# Fitting a minibinder to the strands of a carbohydrate-binding protein

Binding along a β-strand poses two chemical problems at once. The backbone must line up its hydrogen bonds, and the side chains must suit whatever lies on either face, which here was a mixture of aromatic, aliphatic and charged groups. The target was a carbohydrate-binding protein from Bacteroidota, and the binder was a 67-residue miniprotein. All structures were modelled, and every binding outcome is a computed prediction rather than a measurement.

Target sequence: MSGVQTENCSEGGLNVGWIDAGDWMAYNSINFPASGTYRIEYRVASISGATLSSDLNSGSIQLGQVTIPATGGWQNWTTVSQTVTINAGTYNFGIYAVTGGWNINWFKIYQ

Starting binder: DLLYSLKNQYIEKVSDKYVYVEAEVEKSDGSKYSDSGIAEIDEDDIVTFYIKEDGEVIHEIEFPYKQ

Here is the predicted structure of the unmutated complex.
């Protein structure tokens, strides 16, 4: 029931897909060098729309939910983002499928 | 300023217990780390893949794997 896979991405390289509600990915040892505001962008696609959330340290710090609009196709990419306040430190960054039905090409974290 | 970008994450089943993983990370100083290898699917269907630089683990990626 849970788990993700990759496929060829129409924008090049691969994207993560087969995302169902409750799936997740964790990226450990992510350093946020200064306390302050960060912007996190997600390059995503969803036929019918979806919701993701992000967190630090396996949910100990919730960064909030982000809405993925209905883009009409599994390879119809758009960028969604969130602005969050994070104390300086090194964390495990998590992306969680609040709902399924979306693909993700990449994420980027900006200070 | 960009701190991290993750792209080209690749996951391919090798057997009932193993997957092949590739990942690329770009950091704010412009450095890129690409690593690939075989990772085990544990008894909870979780995969952990370690990204190394000069033999030292710098990041790890964890995800549930769909059979």
């Amino acid at each position: 029931m849970s788990g993700v896979q990759t496929e060829n991405c129409s924008e090049g390289g691969l994207n993560v897909g087969w995302i169902d509600a409750g799936d997740w990915m964790a990226y450990n040892s992510i350093n946020f060098p200064a306390s302050g505001t960060y912007r996190i962008e997600y390059r995503v696609a969803s036929i019918s729309g979806a919701t993701l959330s992000s967190d630090l340290n396996s949910g100990s710090i919730q960064l909030g939910q982000v809405t993925i609009p209905a883009t009409g196709g599994w390879q119809n990419w758009t960028t969604v983002s969130q602005t969050v306040t994070i104390n300086a430190g090194t964390y495990n960054f998590g992306i969680y499928a609040v709902t399924g039905g979306w693909n993700i090409n990449w994420f980027k974290i900006y200070q | 300023d960009l701190l991290y970008s993750l792209k080209n994450q690749y996951i391919e089943k090798v057997s009932d217990k193993y997957v092949y993983v590739e990942a690329e990370v770009e950091k704010s100083d412009g450095s890129k780390y690409s690593d690939s290898g075989i990772a085990e699917i544990d008894e909870d269907d979780i995969v952990t893949f370690y990204i190394k630089e000069d033999g030292e683990v710098i990041h790890e990626i964890e995800f549930p794997y769909k059979q």

In the starting model, binder strand 1 paired with the target's F107, I109 and Q111, while binder strand 5 paired with the target's A26 and N28. Each step mutated the best binder so far, called the reference, and was compared with it.

Step 1. D1→F had no appreciable predicted effect on binding. Both residues made a backbone hydrogen bond to target Q111, and the ring found no packing partner, although binder N8 gained a hydrogen bond to target Y27. The starting design remained the reference.

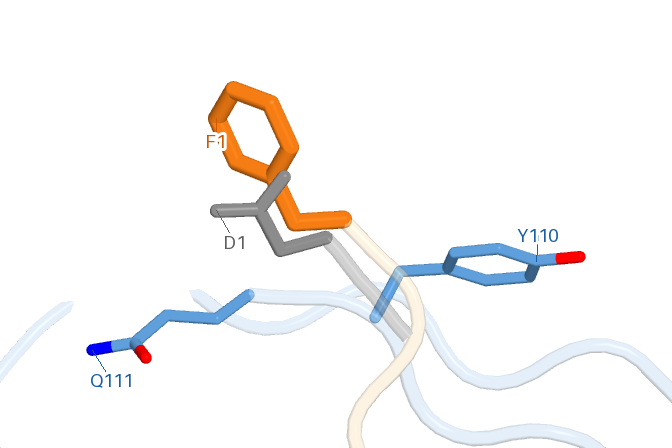
D1→F beside target Y110 and Q111, with the old side chain in gray, the new one in orange and target residues in blue. Throughout, dashed lines are the polar contacts of just the one model drawn; the text goes by what most predictions agree on, which may be fewer bonds.

Step 2. The variant with Y10→M, I61→L and E62→H showed poorer predicted binding and was dropped. Y10 had rested on target L14 and I61 on target Y27, while E62 had lain against target W24 and hydrogen-bonded to A26 and N28. The variant could not be placed reliably on the target, so neither its contacts nor the responsible mutation could be identified.

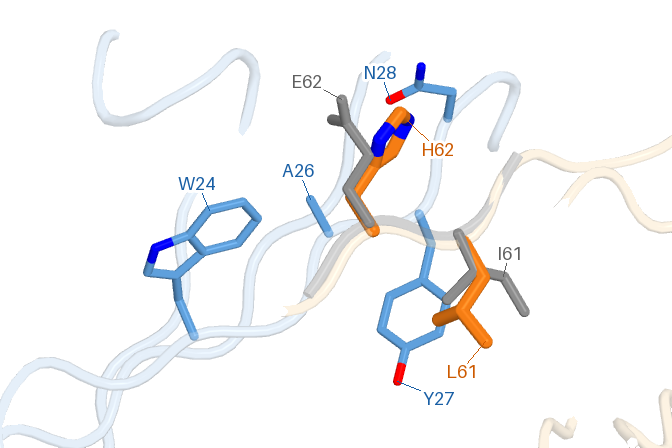
E62→H and I61→L with target W24, A26, Y27 and N28.

Step 3. With L6→F, the modelled interface bound far better. This strand 1 leucine had touched target Y27 and F107 and paired with the F107 backbone. Phenylalanine kept all of that and also reached target I30, so the larger ring probably filled the hydrophobic patch more completely. Binder H59 gained contact with target S29, and binder E62 lost its hydrogen bond to target N28. This variant became the reference.

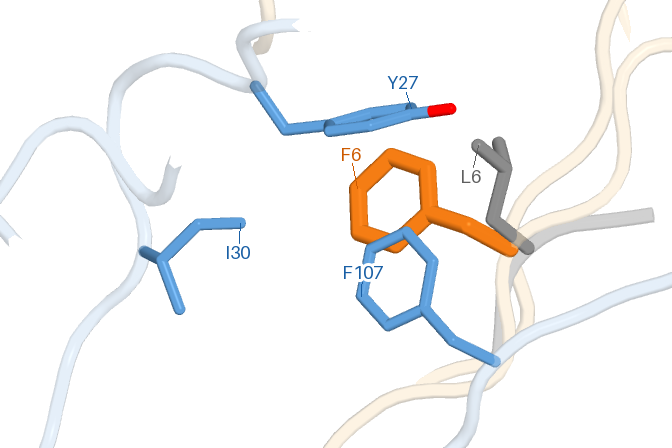
L6→F with target Y27, I30 and F107.

Step 4. Together, S5→R, Q9→E and Y10→I made the binder far superior to the reference in predicted binding. Like serine, R5 lay against target K108, though it brought a like charge close. Q9 had only grazed target L14, whereas E9 met G13, and I10 gave up the tyrosine's contact with target L14 to brush N15. Binder K7, N8 and P64 also settled against target N105, Y27 and D23, respectively. No single mutation could take the credit, and all three were carried forward.

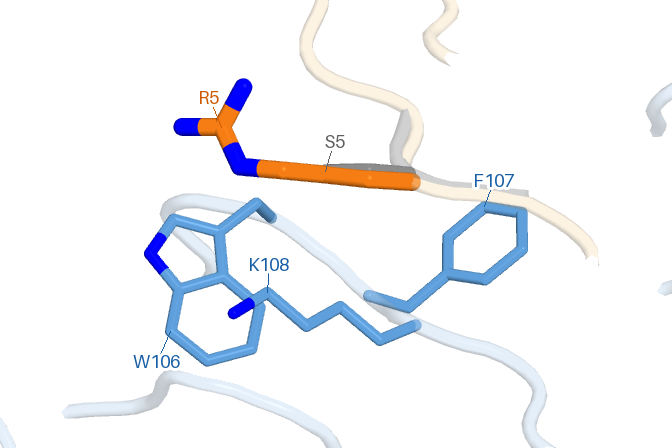
S5→R with target W106, F107 and K108.

Step 5. The binder bearing E12→L was predicted to underperform the reference by a wide margin. The strand 1 glutamate had only skimmed target S10 and E11, and leucine found no stable partner. The contacts just gained by binder K7, N8 and P64 disappeared as K7 and I10 turned toward target L14. A nearly free side chain may therefore have influenced how the strand sat. E12 stayed.

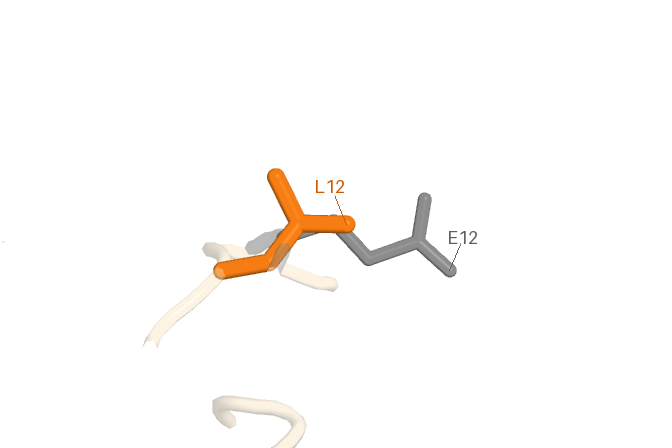
E12→L, with the old binder overlaid on the new pose and no target residue near enough to draw.

Step 6. D1→M was favorable for predicted binding. Methionine kept the backbone hydrogen bond to target Q111 and added side-chain packing against it. A flexible chain may fit there in a way that aspartate and phenylalanine did not, although phenylalanine was tested in an earlier background. M1 joined the reference.

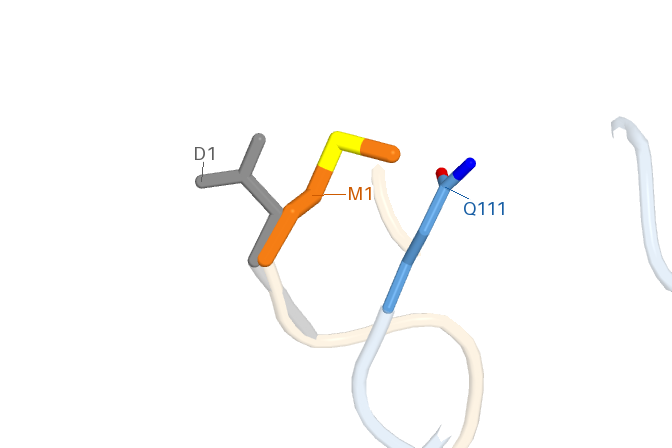
D1→M beside target Q111.

Step 7. The R5→K variant showed much poorer predicted binding. In the reference, R5 lay against target W106 and K108. Lysine touched both too, but the binder shifted, losing N8's packing on target Y27, a hydrogen bond from E60 to target N28 and K66's salt bridge to target D20. Positive charge alone was evidently insufficient, and arginine's broad, flat guanidinium may sit better beside the tryptophan. R5 was kept.

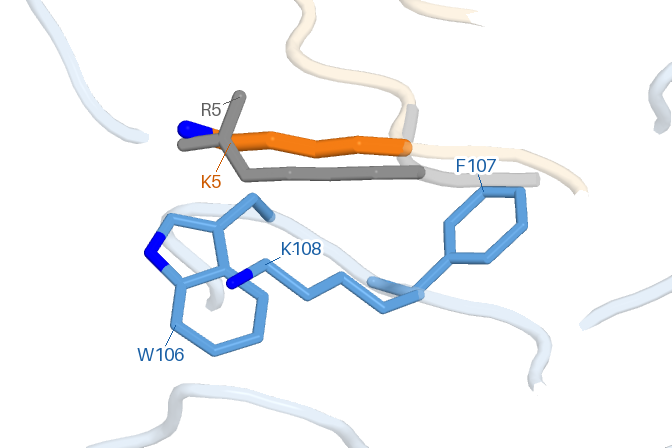
R5→K with target W106, F107 and K108.

Step 8. With E60→Y, E62→W and P64→I, all in strand 5, the modelled interface bound far worse. Backbone pairing with target N28 and A26 survived. Y60 added packing on target N28, W62 extended from target W24 to A26 and N92, and I64 met target W24 where proline had met D23. However, the binder moved, and its K7 lost contact with target N105. The extra bulk may have disturbed the overall fit, and the set was discarded.

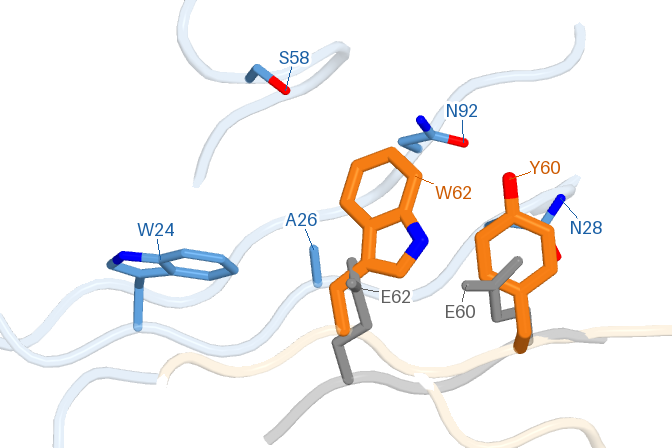
E62→W and E60→Y with target W24, A26, N28, S58 and N92.

Step 9. I58→V left the binder far inferior to the reference in predicted binding. This strand 5 isoleucine had only grazed target N28 and S29, and valine still grazed S29. Binder P64 lost contact with target D23, but such small changes hardly explain so large a drop. I58 was retained.

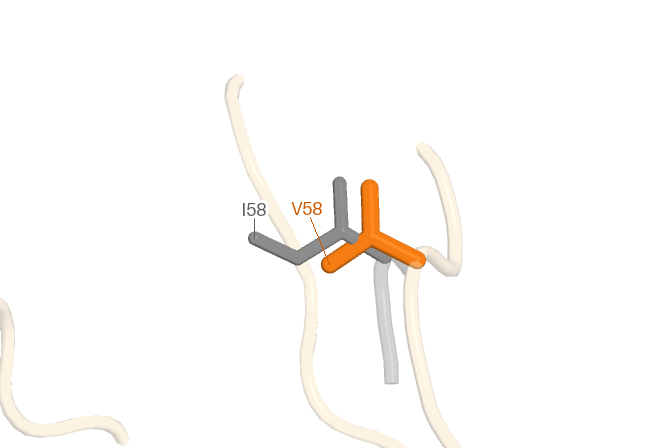
I58→V, with no target residue near enough to draw.

Step 10. The binder bearing L2→F, L3→D and Y4→F fell far short of the reference in predicted binding. F2 lost leucine's packing on target K108 and barely reached Y110. L3 had nestled among target P33, Y38, I109 and Q111 and paired with the I109 backbone, whereas D3 touched only Y110. F4 stayed on target I30 but lacked the hydroxyl for tyrosine's hydrogen bond to the target's N31 backbone. Binder M1 also came unpaired from target Q111. A charge facing a largely hydrophobic patch is a plausible cause, though it was not isolated. None was kept.

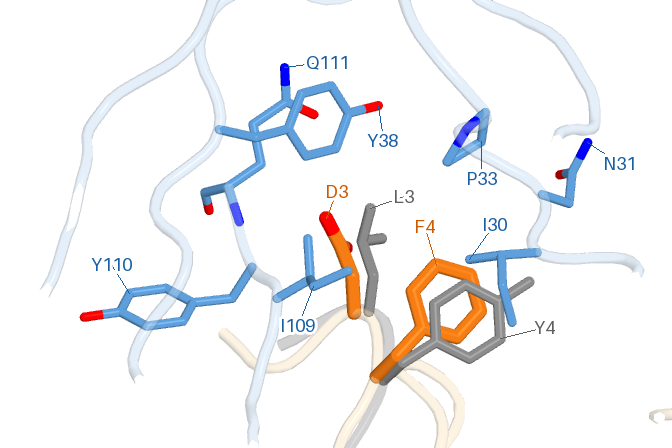
L3→D and Y4→F with target I30, N31, P33, Y38, I109, Y110 and Q111.

Step 11. The combination of I46→A, I58→L and I61→K was strongly unfavorable for predicted binding and was rejected. I46, in strand 4, had covered target W24, I58 had sat at the fringe and I61 had touched target Y27. No dependable bound arrangement emerged. Shrinking one hydrophobic side chain and charging another could have spoiled the contacts with those rings, or the binder's own fold.

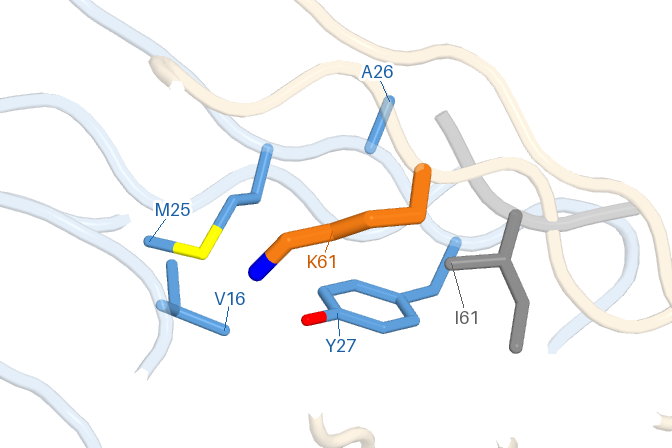
I61→K with target V16, M25, A26 and Y27.

Step 12. The L2→I variant showed much poorer predicted binding. Both isomers lay against target K108 and Y110, so the contacts offered no clear explanation. Branching closer to the backbone may have altered the fit. L2 stayed.

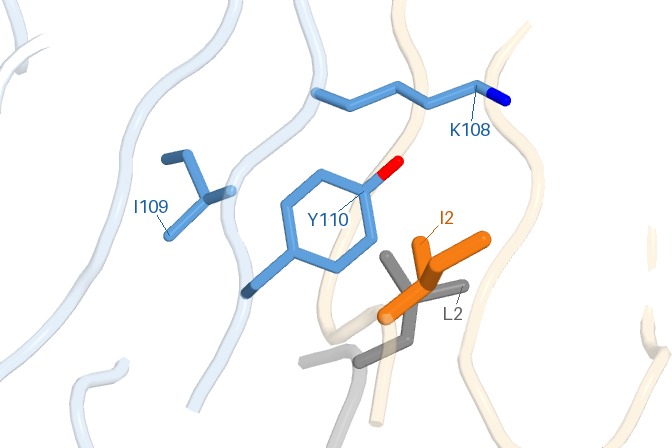
L2→I with target K108, I109 and Y110.

Step 13. With I10→V, the modelled interface bound about as well as before. Valine kept isoleucine's contact with target N15, and added a backbone hydrogen bond there and packing on target V16. Either β-branched residue seemed acceptable beside this target loop, and the reference kept I10.

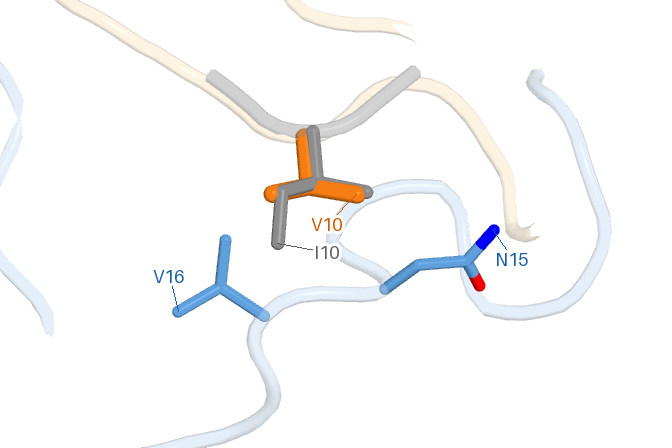
I10→V with target N15 and V16.

Step 14. L2→E, E12→Y and I61→L made the binder far inferior to the reference in predicted binding. E2 still lay on target K108 and Y110 but formed no salt bridge with the lysine. Y12 had no lasting contact where glutamate had brushed target N15, and L61 still touched target Y27. Binder K7, N8 and H59 lost their packing on target N105, Y27 and S29. The cause could not be pinned on one mutation, and all were dropped.

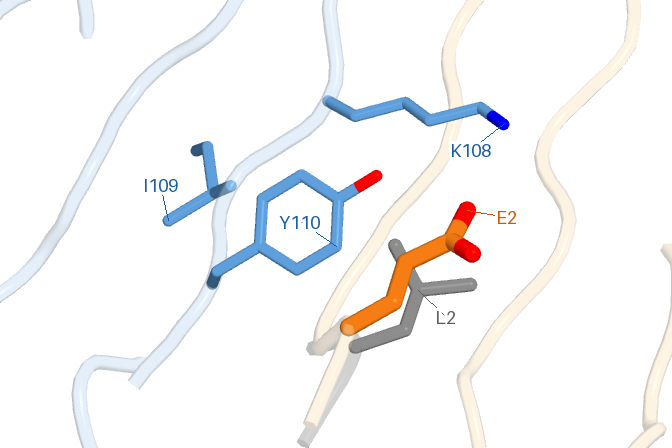
L2→E with target K108, I109 and Y110.

Step 15. The binder bearing F6→L was predicted to underperform the reference badly. Leucine held on to target Y27 and F107 but no longer reached I30, and binder K7, P64 and K66 lost contacts with target N105 or D23. This mirrored step 3 in a new background, strengthening the case that the ring's reach mattered. F6 remained.

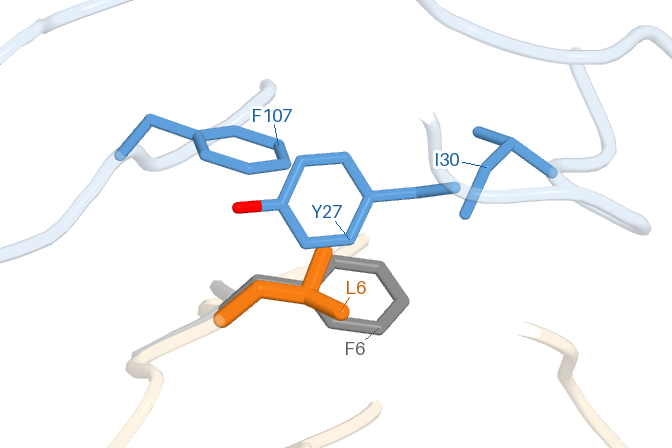
F6→L with target Y27, I30 and F107.

Step 16. P64→I was strongly unfavorable for predicted binding. Isoleucine kept proline's contact with target D23 and added both packing and a backbone hydrogen bond with target W24, while binder K7 lost its packing on target N105, as in step 8. Proline's rigid backbone may have been worth more than the added contacts, so it stayed.

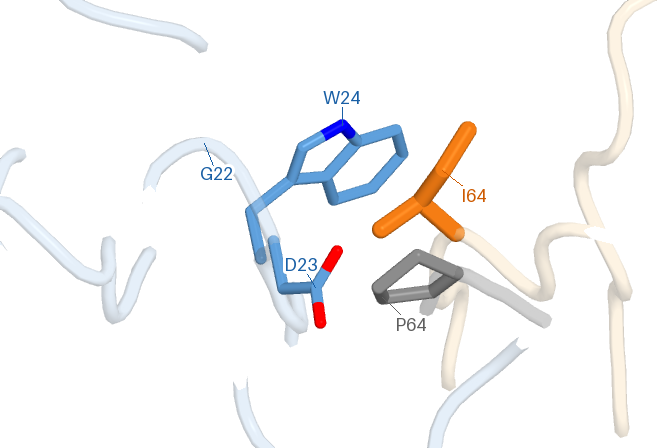
P64→I with target G22, D23 and W24, with the old binder overlaid on the new pose.

The best design was the reference from step 6, carrying D1→M, S5→R, L6→F, Q9→E and Y10→I. Its interface was modelled with confidence, and it was predicted to bind far better than the start.

Final binder: MLLYRFKNEIIEKVSDKYVYVEAEVEKSDGSKYSDSGIAEIDEDDIVTFYIKEDGEVIHEIEFPYKQ

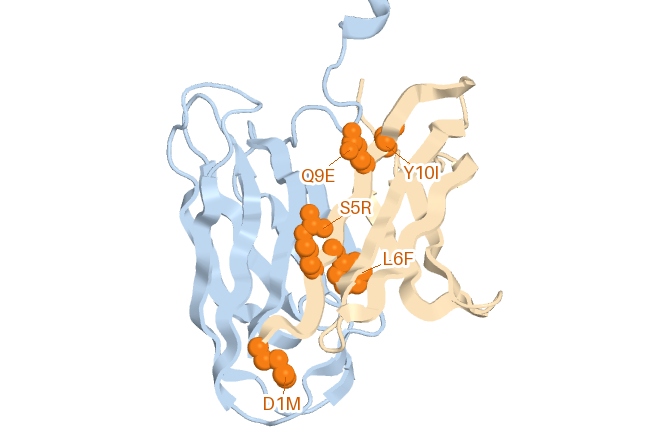
The final complex, with the target in pale blue, the binder in pale orange and side chains that differ from the start as orange spheres.

For this target, the predictions favor two paired binder strands, one along target F107 to Q111 and the other along target A26 to N28. On strand 1, the clearest preference was phenylalanine at position 6, spanning target Y27, I30 and F107. The models also favored methionine at 1 against target Q111, leucine at 2 over target K108 and Y110, and arginine rather than lysine at 5 beside target W106. Position 10 accepted isoleucine or valine.

Less directly, because they were changed only in groups, the models support a hydrophobic residue at 3, tyrosine at 4, and isoleucines at 46 and 61 against target W24 and Y27. Binder K66 supplied salt bridges to target D20 and D23, but was never varied.

The predictions argue against replacing P64, loading strand 5 with bulky residues, or assuming that fringe residues such as E12 and I58 are free to change. Even conservative swaps could be costly, and extra local contacts did not guarantee better predicted binding.